User: What do the starting design and its target look like?
The target, a tetratricopeptide repeat protein from Pseudanabaena sp. ABRG5-3: MYFYLNPQPSYALPQQSPTLISSLDAAALYARGVQKQRKGDFKGAIADYTASIRLNPKNADAYFNRGFVNRIRELGGNL
The starting antibody Fv: VH: QVQLVQSGSELKKPGASVKVSCKASEYTLTEYIINWVKQAPGQGFEWMGWIFPAKDLKTYAQGFTGRFVFSLDTSVSTAYLQISSLKAEDTATYYCANMDFNLIHYWGQGTTVTVSS VL: DVVMTQTPPSLPVNPGEPASISCRSSQSLLHEHENSRVHWYLQKPGQSPQLLIYKVSNRFSGVPDRFSGSGSGTDFTLKISWVEAEDVGVYFCSQDMHYPYTFGGGTKLEIK

The two are predicted to dock like this:
């Protein structure tokens, strides 16, 4: 059941099934995760990718990027 | 659009060293992983590894864990590949390539290193 | 290491004819939540590689509609529905799902 309209503040309203829309949608969380990854905030990036995946479990790039960042944290420069 | 400009071709003797530079458009180097790729004459590409500027993290493919060193100077938006104790088999064109959004898609023009006695 | 086996190594074609290039991986590149990450590059004579197709079937910006990619698992194909003179060069497939990243041996496309 729907109880909320998409709140604001930033972006086009997503056209999704009857899900409850948060203040950040899956695409915005993914994009924020990418920016955190670029700056080396790996923990923040993983959190954003994980939250994005919860809202859109079909975004293959979010799964790949999360795995990539986890791998970077583990490897420390060795293969 | 990102552009990677590499240093000029080098002719070297065995045992020497070479340092190849790869200068990025100013706005992008610190946000992208830089990959290094070797292309020996008449052959395909061999991935050498990458460097992540934001954390100064490096990964080397197994065949490149010895004489090869990746480095950065973020003040001039430049990545470097240094090869020490040059051997004839190091004769190749070396490319830098950025990885943006998990995808290698912008390549430098290549730097040919020729090692001959 | 994932070996990318590319065929044919040389591909002479007449202008206007179709072309097809095969790339086979030594292990499955299927993944539960991820697309296969197989990419296609063209290295024109005297130039650095340029991206044509990413993640099997996605054309990179500015790549003509006559280029298409397909495949799954271990078998991947690049097709050119009609060859033009500007398509001459060496085509490479690649994978970036597993370290080390690996490339196919290349296919030299030539005009007959």
């Amino acid at each position: 059941m729907y109880f909320y309209l998409n709140p604001q503040p930033s972006y086009a309203l997503p056209q999704q099934s009857p899900t409850l829309i948060s203040s950040l949608d899956a695409a915005a969380l993914y994009a924020r995760g990418v920016q955190k990854q670029r700056k080396g905030d790996f923990k923040g990036a993983i959190a954003d990718y994980t939250a994005s995946i919860r809202l859109n479990p079909k975004n293959a790039d979010a799964y790949f990027n999360r795995g990539f960042v986890n791998r970077i944290r583990e490897l420390g420069g060795n293969l | 659009q990102v552009q990677l400009v590499q240093s000029g071709s080098e002719l070297k003797k065995p045992g020497a060293s070479v340092k190849v530079s790869c200068k990025a458009s100013e706005y992008t180097l610190t946000e992208y992983i830089i990959n290094w790729v070797k292309q020996a004459p008449g052959q395909g590409f061999e991935w050498m590894g990458w460097i992540f500027p934001a954390k100064d993290l490096k990964t080397y493919a197994q065949g490149f864990t010895g004489r090869f060193v990746f480095s950065l100077d973020t003040s001039v938006s430049t990545a470097y590949l240094q090869i020490s104790s040059l051997k004839a088999e190091d004769t190749a064109t070396y490319y830098c390539a950025n990885m943006d959004f998990n995808l290698i898609h912008y390549w430098g023009q290549g730097t040919t290193v020729t090692v001959s006695s | 290491d994932v070996v990318m086996t590319q065929t044919p190594p040389s591909l002479p074609v007449n202008p206007g004819e179709p072309a097809s290039i095969s790339c086979r991986s030594s292990q499955s590149l299927l993944h539960e939540h991820e697309n296969s990450r197989v990419h296609w590059y063209l290295q024109k004579p005297g130039q650095s590689p340029q991206l044509l197709i990413y993640k099997v079937s996605n054309r990179f910006s500015g790549v003509p509609d006559r280029f298409s990619g397909s495949g799954s698992g271990t078998d991947f194909t690049l097709k050119i529905s009609w060859v033009e003179a500007e398509d001459v060069g060496v085509y490479f497939c690649s994978q970036d799902m597993h370290y080390p990243y690996t490339f196919g041996g290349g296919t030299k496309l030539e005009i007959k």

Advisor: All structures and outcomes here come from a prediction model, so real binding may differ. Numbering runs sequentially along each chain, and residues not marked heavy or light are the target's.

The antibody sits on a mostly helical surface. Heavy Glu31, Tyr32 and Phe101 surround Arg38, which forms a salt bridge with heavy Asp100. Heavy CDR2 covers Phe42, and heavy Ile33 and Met99 meet Phe68. Light CDR1 lies against Tyr63 and Phe64, while light Lys55 pairs with Asp61.

User: Do proline in place of heavy Ala54 and aspartate in place of light Glu34 do anything to binding?

Advisor: Not really, the prediction is neutral. The proline rests on Lys39, as alanine does. The shorter aspartate gives up glutamate's packing and backbone hydrogen bond with Phe64, and settles against Ala60, near the like-charged Asp61. That suggests the hydrogen bond is dispensable.

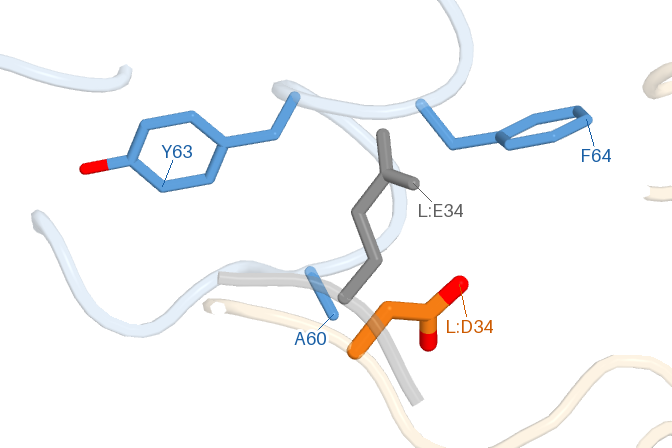
Aspartate in place of light Glu34 near Ala60, Tyr63 and Phe64, with the old side chain gray, the new one orange and the target blue. In every panel, a dashed line is a polar contact in that particular model; some don't hold up in repeat predictions, and the text doesn't count them.

User: I need to at least equal the best design so far. Do phenylalanine in place of heavy Leu57 and histidine in place of heavy Thr59 clear that bar?

Advisor: Yes, they roughly match it in the model, though they aren't kept. The phenylalanine retains Phe42 and reaches Ile72, Gly76 and Leu79. The histidine lies against Leu75, whereas threonine only grazes Leu79. Extra contact at this edge seems to add little.

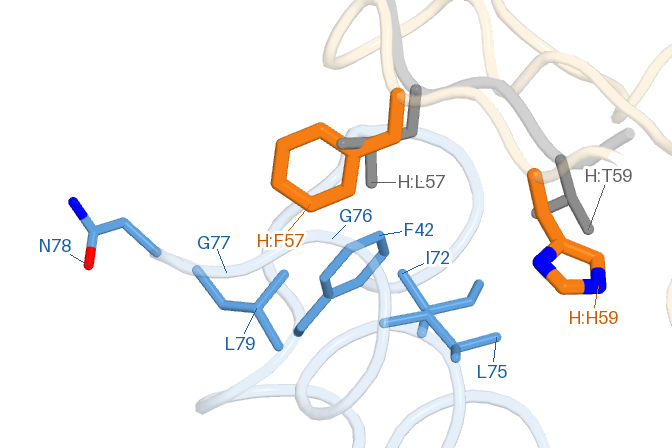
Phenylalanine in place of heavy Leu57 and histidine in place of heavy Thr59, with Phe42, Ile72, Leu75 and Leu79.

User: Does putting leucine in place of both light Glu34 and light Tyr99 sacrifice binding strength?

Advisor: No, predicted strength improves, and this becomes the best design so far. Light Leu34 trades the backbone hydrogen bond for packing against both Tyr63 and Phe64, whose rings plausibly suit a nonpolar neighbor better than an acid. Light Leu99 gives up tyrosine's contact with Arg71 and just brushes Leu75. The round can't separate their contributions.

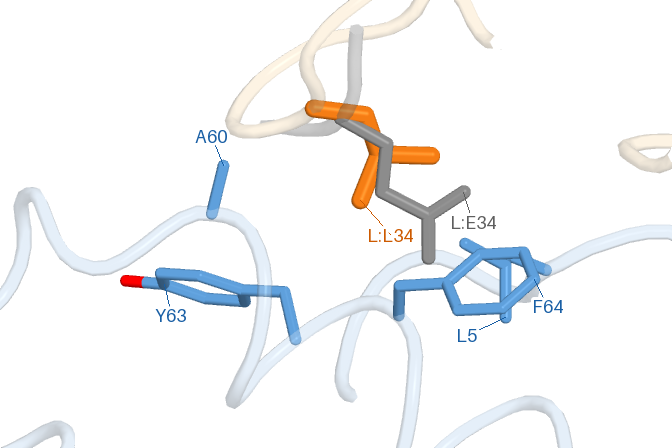
Leucine in place of light Glu34, with Ala60, Tyr63 and Phe64.

User: If lysine in place of heavy Phe52 and leucine in place of light Asn35 were the only differences, would binding stay the same?

Advisor: No, it is expected to decrease. In this CDR2 position, lysine keeps Phe42 and hydrogen-bonds to the Arg38 backbone, but loses the ring's contact with Ile72. Light Leu35 meets Ala60, which asparagine hardly reaches. A positive charge beside Arg38 and Lys39 may be unwelcome.

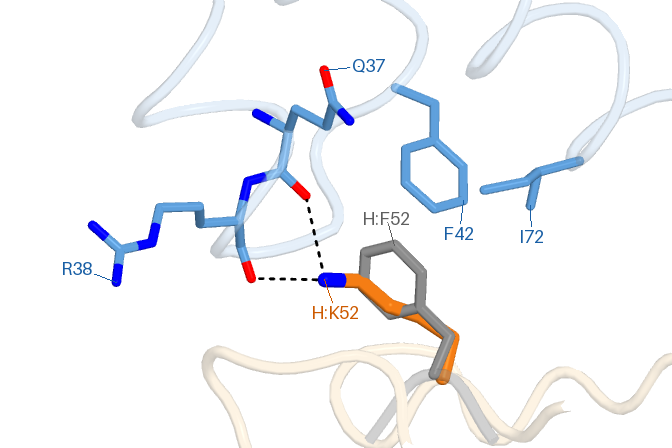
Lysine in place of heavy Phe52, with Gln37, Arg38, Phe42 and Ile72.

User: For tighter binding, is a variant with phenylalanine in place of both heavy Leu29 and heavy Ile33 worth synthesizing?

Advisor: Likely yes. It is predicted to bind better, and both mutations carry forward. Heavy Phe33, in CDR1, spans Phe68 and Ile72, where isoleucine reaches only Phe68. The pose shifts, moving heavy Phe52 off Ile72 and onto Gly40. Better coverage of this hydrophobic patch is a plausible cause, though heavy Phe29, with no lasting target contact, could help indirectly.

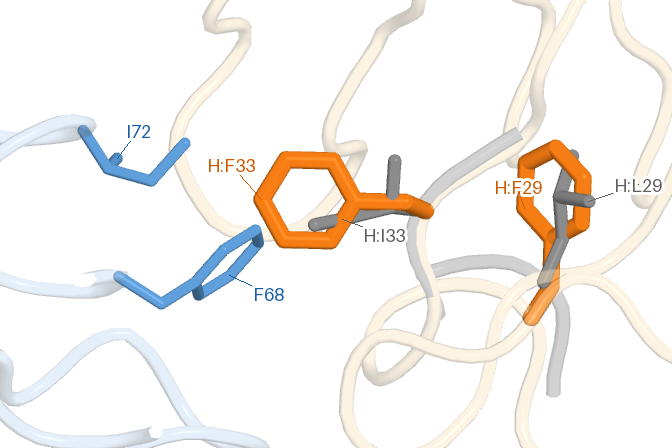
Phenylalanine in place of heavy Ile33 and Leu29, with Phe68 and Ile72, the old binder overlaid on the new pose.

User: Is binding worse or better with histidine in place of heavy Lys58 and leucine in place of light Arg37?

Advisor: Far worse, by the prediction. Heavy position 58 stays clear of the target, and the leucine lies on Phe64 as arginine does. Elsewhere, heavy Glu31 loses a salt bridge to Lys39, and heavy Asn102 a hydrogen bond to Asn65. Arginine's charge may matter near Asp61, but the contacts don't establish that.

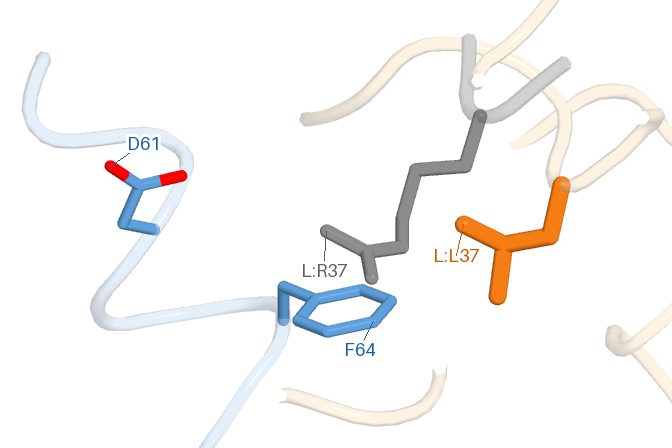
Leucine in place of light Arg37, with Asp61 and Phe64.

User: Does methionine in place of both heavy Tyr27 and light His33 affect binding at all?

Advisor: Yes, it weakens modelled binding. Heavy position 27 has no stable target contact either way. Light Met33 still meets Tyr63, though a flexible chain may fit there less well than histidine. Heavy Phe101 gains Gln37, and heavy Asn102 again loses its bond to Asn65.

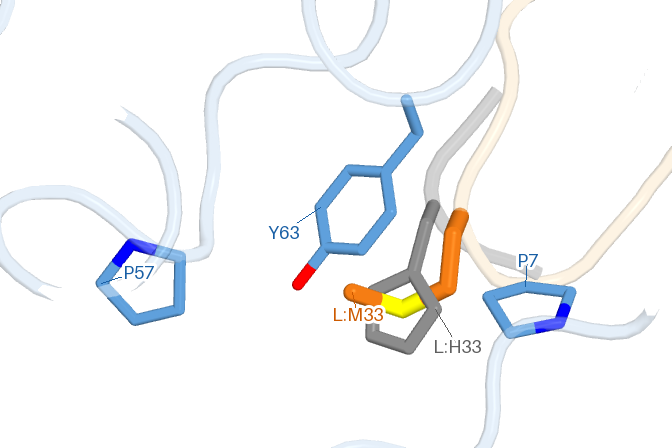
Methionine in place of light His33, with Pro57 and Tyr63, the old binder overlaid on the new pose.

User: Do arginine in place of heavy Phe52 and tryptophan in place of heavy Phe101 measure up to the best design so far?

Advisor: No, they are predicted to fall far short. Arginine swaps packing on Gly40 and Phe42 for hydrogen bonds to the backbone of Gln37 and Arg38. Tryptophan keeps Val34 and Arg38, and the pose shifts. Lost nonpolar contact, added positive charge or extra bulk in heavy CDR3 could each be responsible.

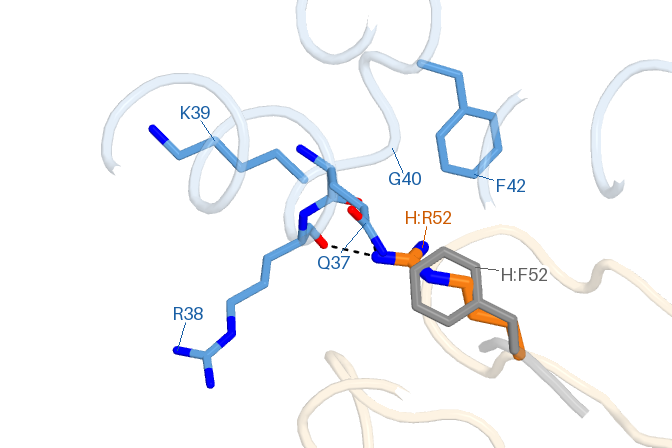
Arginine in place of heavy Phe52, with Gln37, Arg38, Gly40 and Phe42.

User: Do methionine in place of heavy Phe33 and tyrosine in place of heavy Phe52 cost any strength?

Advisor: Yes, computed strength drops. Methionine still spans Phe68 and Ile72, but heavy Met99 loses Phe68. Tyrosine keeps Phe42, leaves Gly40 and bonds to the backbone of Gln37 and Arg38. Such bonds may simply replace ones the backbone makes with water, while the packing around Phe68 thins.

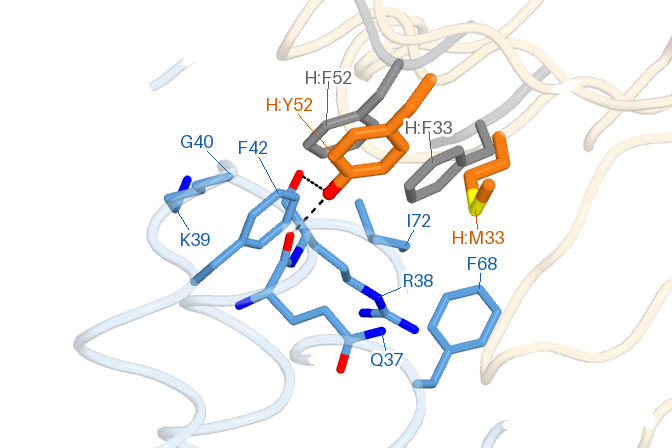
Tyrosine in place of heavy Phe52 and methionine in place of heavy Phe33, with Gln37, Arg38, Phe42, Phe68 and Ile72.

User: With only glycine in place of heavy Leu103 and serine in place of light Leu99, would binding remain the same?

Advisor: No, the model expects a decrease. Light Leu99 by now rests on Arg71, a contact serine loses. Heavy position 103 doesn't hold the target, but glycine could loosen its loop. The pose shifts, and new contacts at Gln37, Asn65 and Leu79 apparently don't offset losses at Arg38, Gly40 and Phe68.

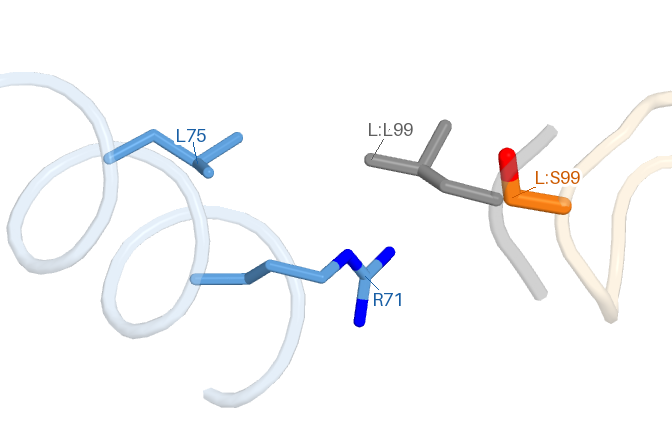
Serine in place of light Leu99, with Arg71 and Leu75.

User: Would serine in place of heavy Phe101 and glycine in place of heavy Asn102 be worth making for tighter binding?

Advisor: Probably, since predicted binding improves, making this the best design so far. Serine exchanges packing on Val34 and Arg38 for a hydrogen bond to Gln37. Glycine abandons Phe64 and the bond to Asn65, and only skims Phe68. Smaller residues may let heavy CDR3 settle more comfortably. The Asn65 bond looks dispensable, so its loss may not explain the earlier declines.

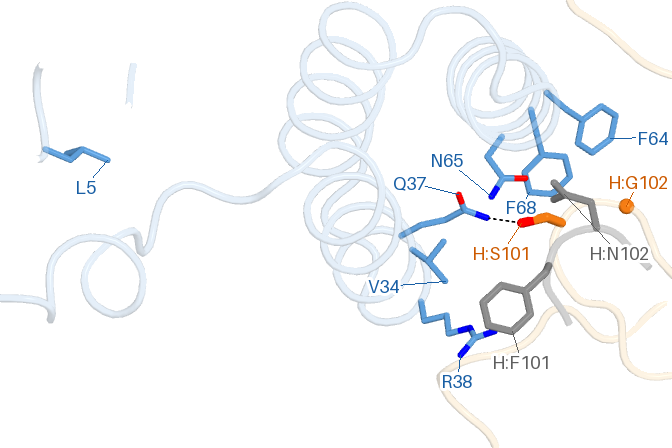
Serine in place of heavy Phe101 and glycine in place of heavy Asn102, with Gln37, Arg38, Asn65 and Phe68.

User: Is binding better or worse with glycine in place of heavy Asp56 and alanine in place of light Ser36?

Advisor: Neither. It is predicted to be about the same, so they aren't kept. Neither position engages the target before or after, and heavy Phe52 slips off Arg38 at no evident cost.

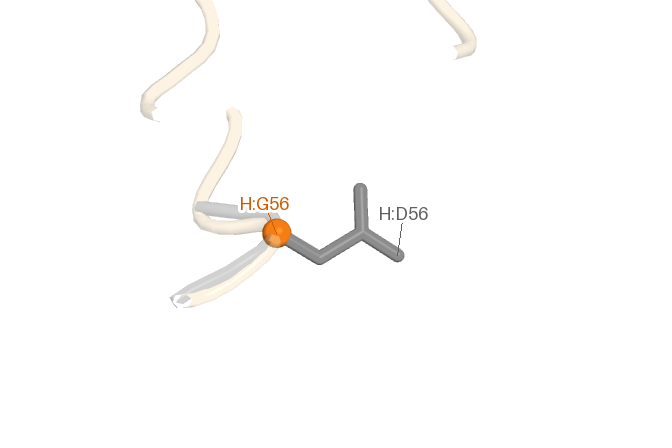
Glycine in place of heavy Asp56, with no target residue close enough to draw.

User: Do isoleucine in place of heavy Ala54 and proline in place of heavy Gly102 change anything?

Advisor: Yes, they weaken predicted binding. Isoleucine presses on Lys39 and proline on Phe64 and Phe68, where their predecessors make only glancing contact. However, heavy Ser101 loses its hydrogen bond to Gln37, perhaps because proline restricts the neighboring backbone.

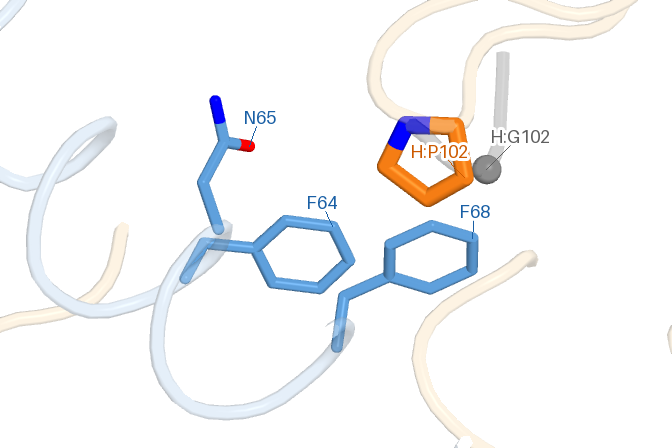
Proline in place of heavy Gly102, with Phe64, Asn65 and Phe68.

User: Does glutamate in place of both heavy Phe52 and light Leu99 at least match the best design so far?

Advisor: No, it falls far short in the model, and the antibody adopts a different pose. Heavy Glu52 leaves Arg38, Gly40 and Phe42 for a salt bridge with Arg66. Light Glu99 leaves Arg71 and grazes Ala47. Despite the nearby arginines, the original site seems to need nonpolar packing at one or both positions.

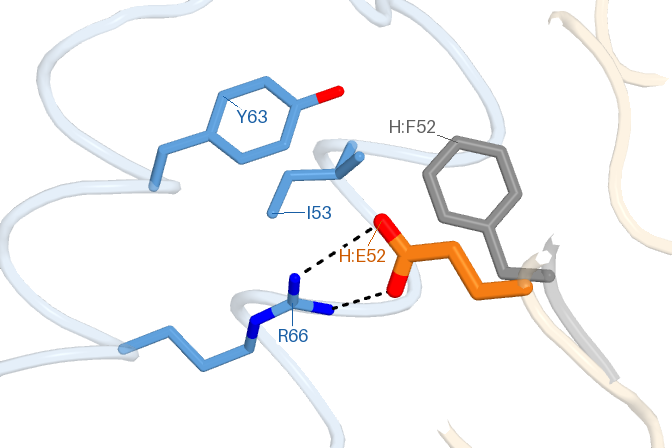
Glutamate in place of heavy Phe52, with Ile53, Tyr63 and Arg66, the old binder overlaid on the new pose.

User: Does tryptophan in place of both heavy Ala54 and light His33 sacrifice strength?

Advisor: Yes, predicted strength falls. Light Trp33 meets Tyr63, as histidine does. Heavy Trp54 extends over Lys39 and Gly40, while heavy Phe52 loses Gly40, so the larger ring may crowd its neighbor.

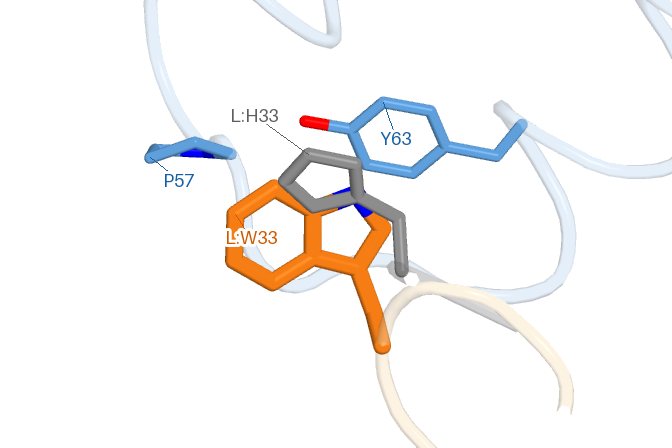
Tryptophan in place of light His33, with Pro57 and Tyr63.

User: Which design is best overall?

Advisor: The one carrying heavy Phe29, Phe33, Ser101 and Gly102 with light Leu34 and Leu99. It is predicted to bind far better than the start, with a confidently modelled interface.
Its sequence: VH: QVQLVQSGSELKKPGASVKVSCKASEYTFTEYFINWVKQAPGQGFEWMGWIFPAKDLKTYAQGFTGRFVFSLDTSVSTAYLQISSLKAEDTATYYCANMDSGLIHYWGQGTTVTVSS VL: DVVMTQTPPSLPVNPGEPASISCRSSQSLLHEHLNSRVHWYLQKPGQSPQLLIYKVSNRFSGVPDRFSGSGSGTDFTLKISWVEAEDVGVYFCSQDMHLPYTFGGGTKLEIK

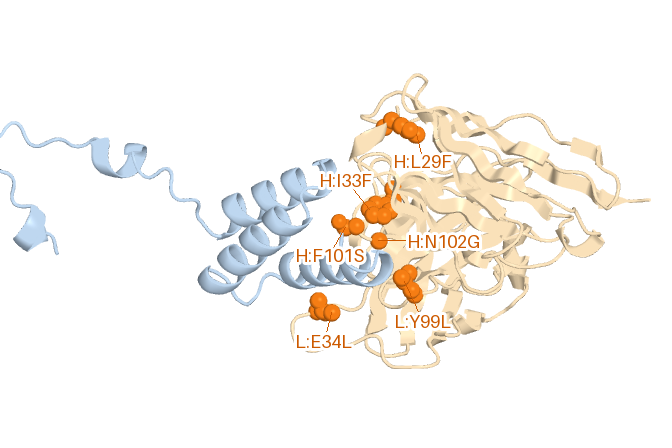
The final complex, with the target pale blue, the binder pale orange and side chains that differ from the start as orange spheres.

User: What does this target want from a binder?

Advisor: Every round pairs mutations, so single-position preferences are inferences. The predictions favor nonpolar cover for the target's hydrophobic patches: heavy Phe33 on Phe68 and Ile72, heavy Phe52 on Gly40 and Phe42, and light Leu34 on Tyr63 and Phe64. Light Leu99 lies along Arg71, with light His33 and Arg37 retained beside Tyr63 and Phe64.

Opposite charges frame this packing, with heavy Asp100 at Arg38, heavy Glu31 at Lys39 and light Lys55 at Asp61. Heavy CDR3 fares best with small residues at 101 and 102, including a serine that bonds to Gln37.

The predictions disfavor variants with charged or hydroxyl-bearing replacements at heavy 52, bulky residues at heavy 54, proline at heavy 102, serine or glutamate at light 99, or leucine at light 37. Additional contacts alone don't reliably improve predicted binding.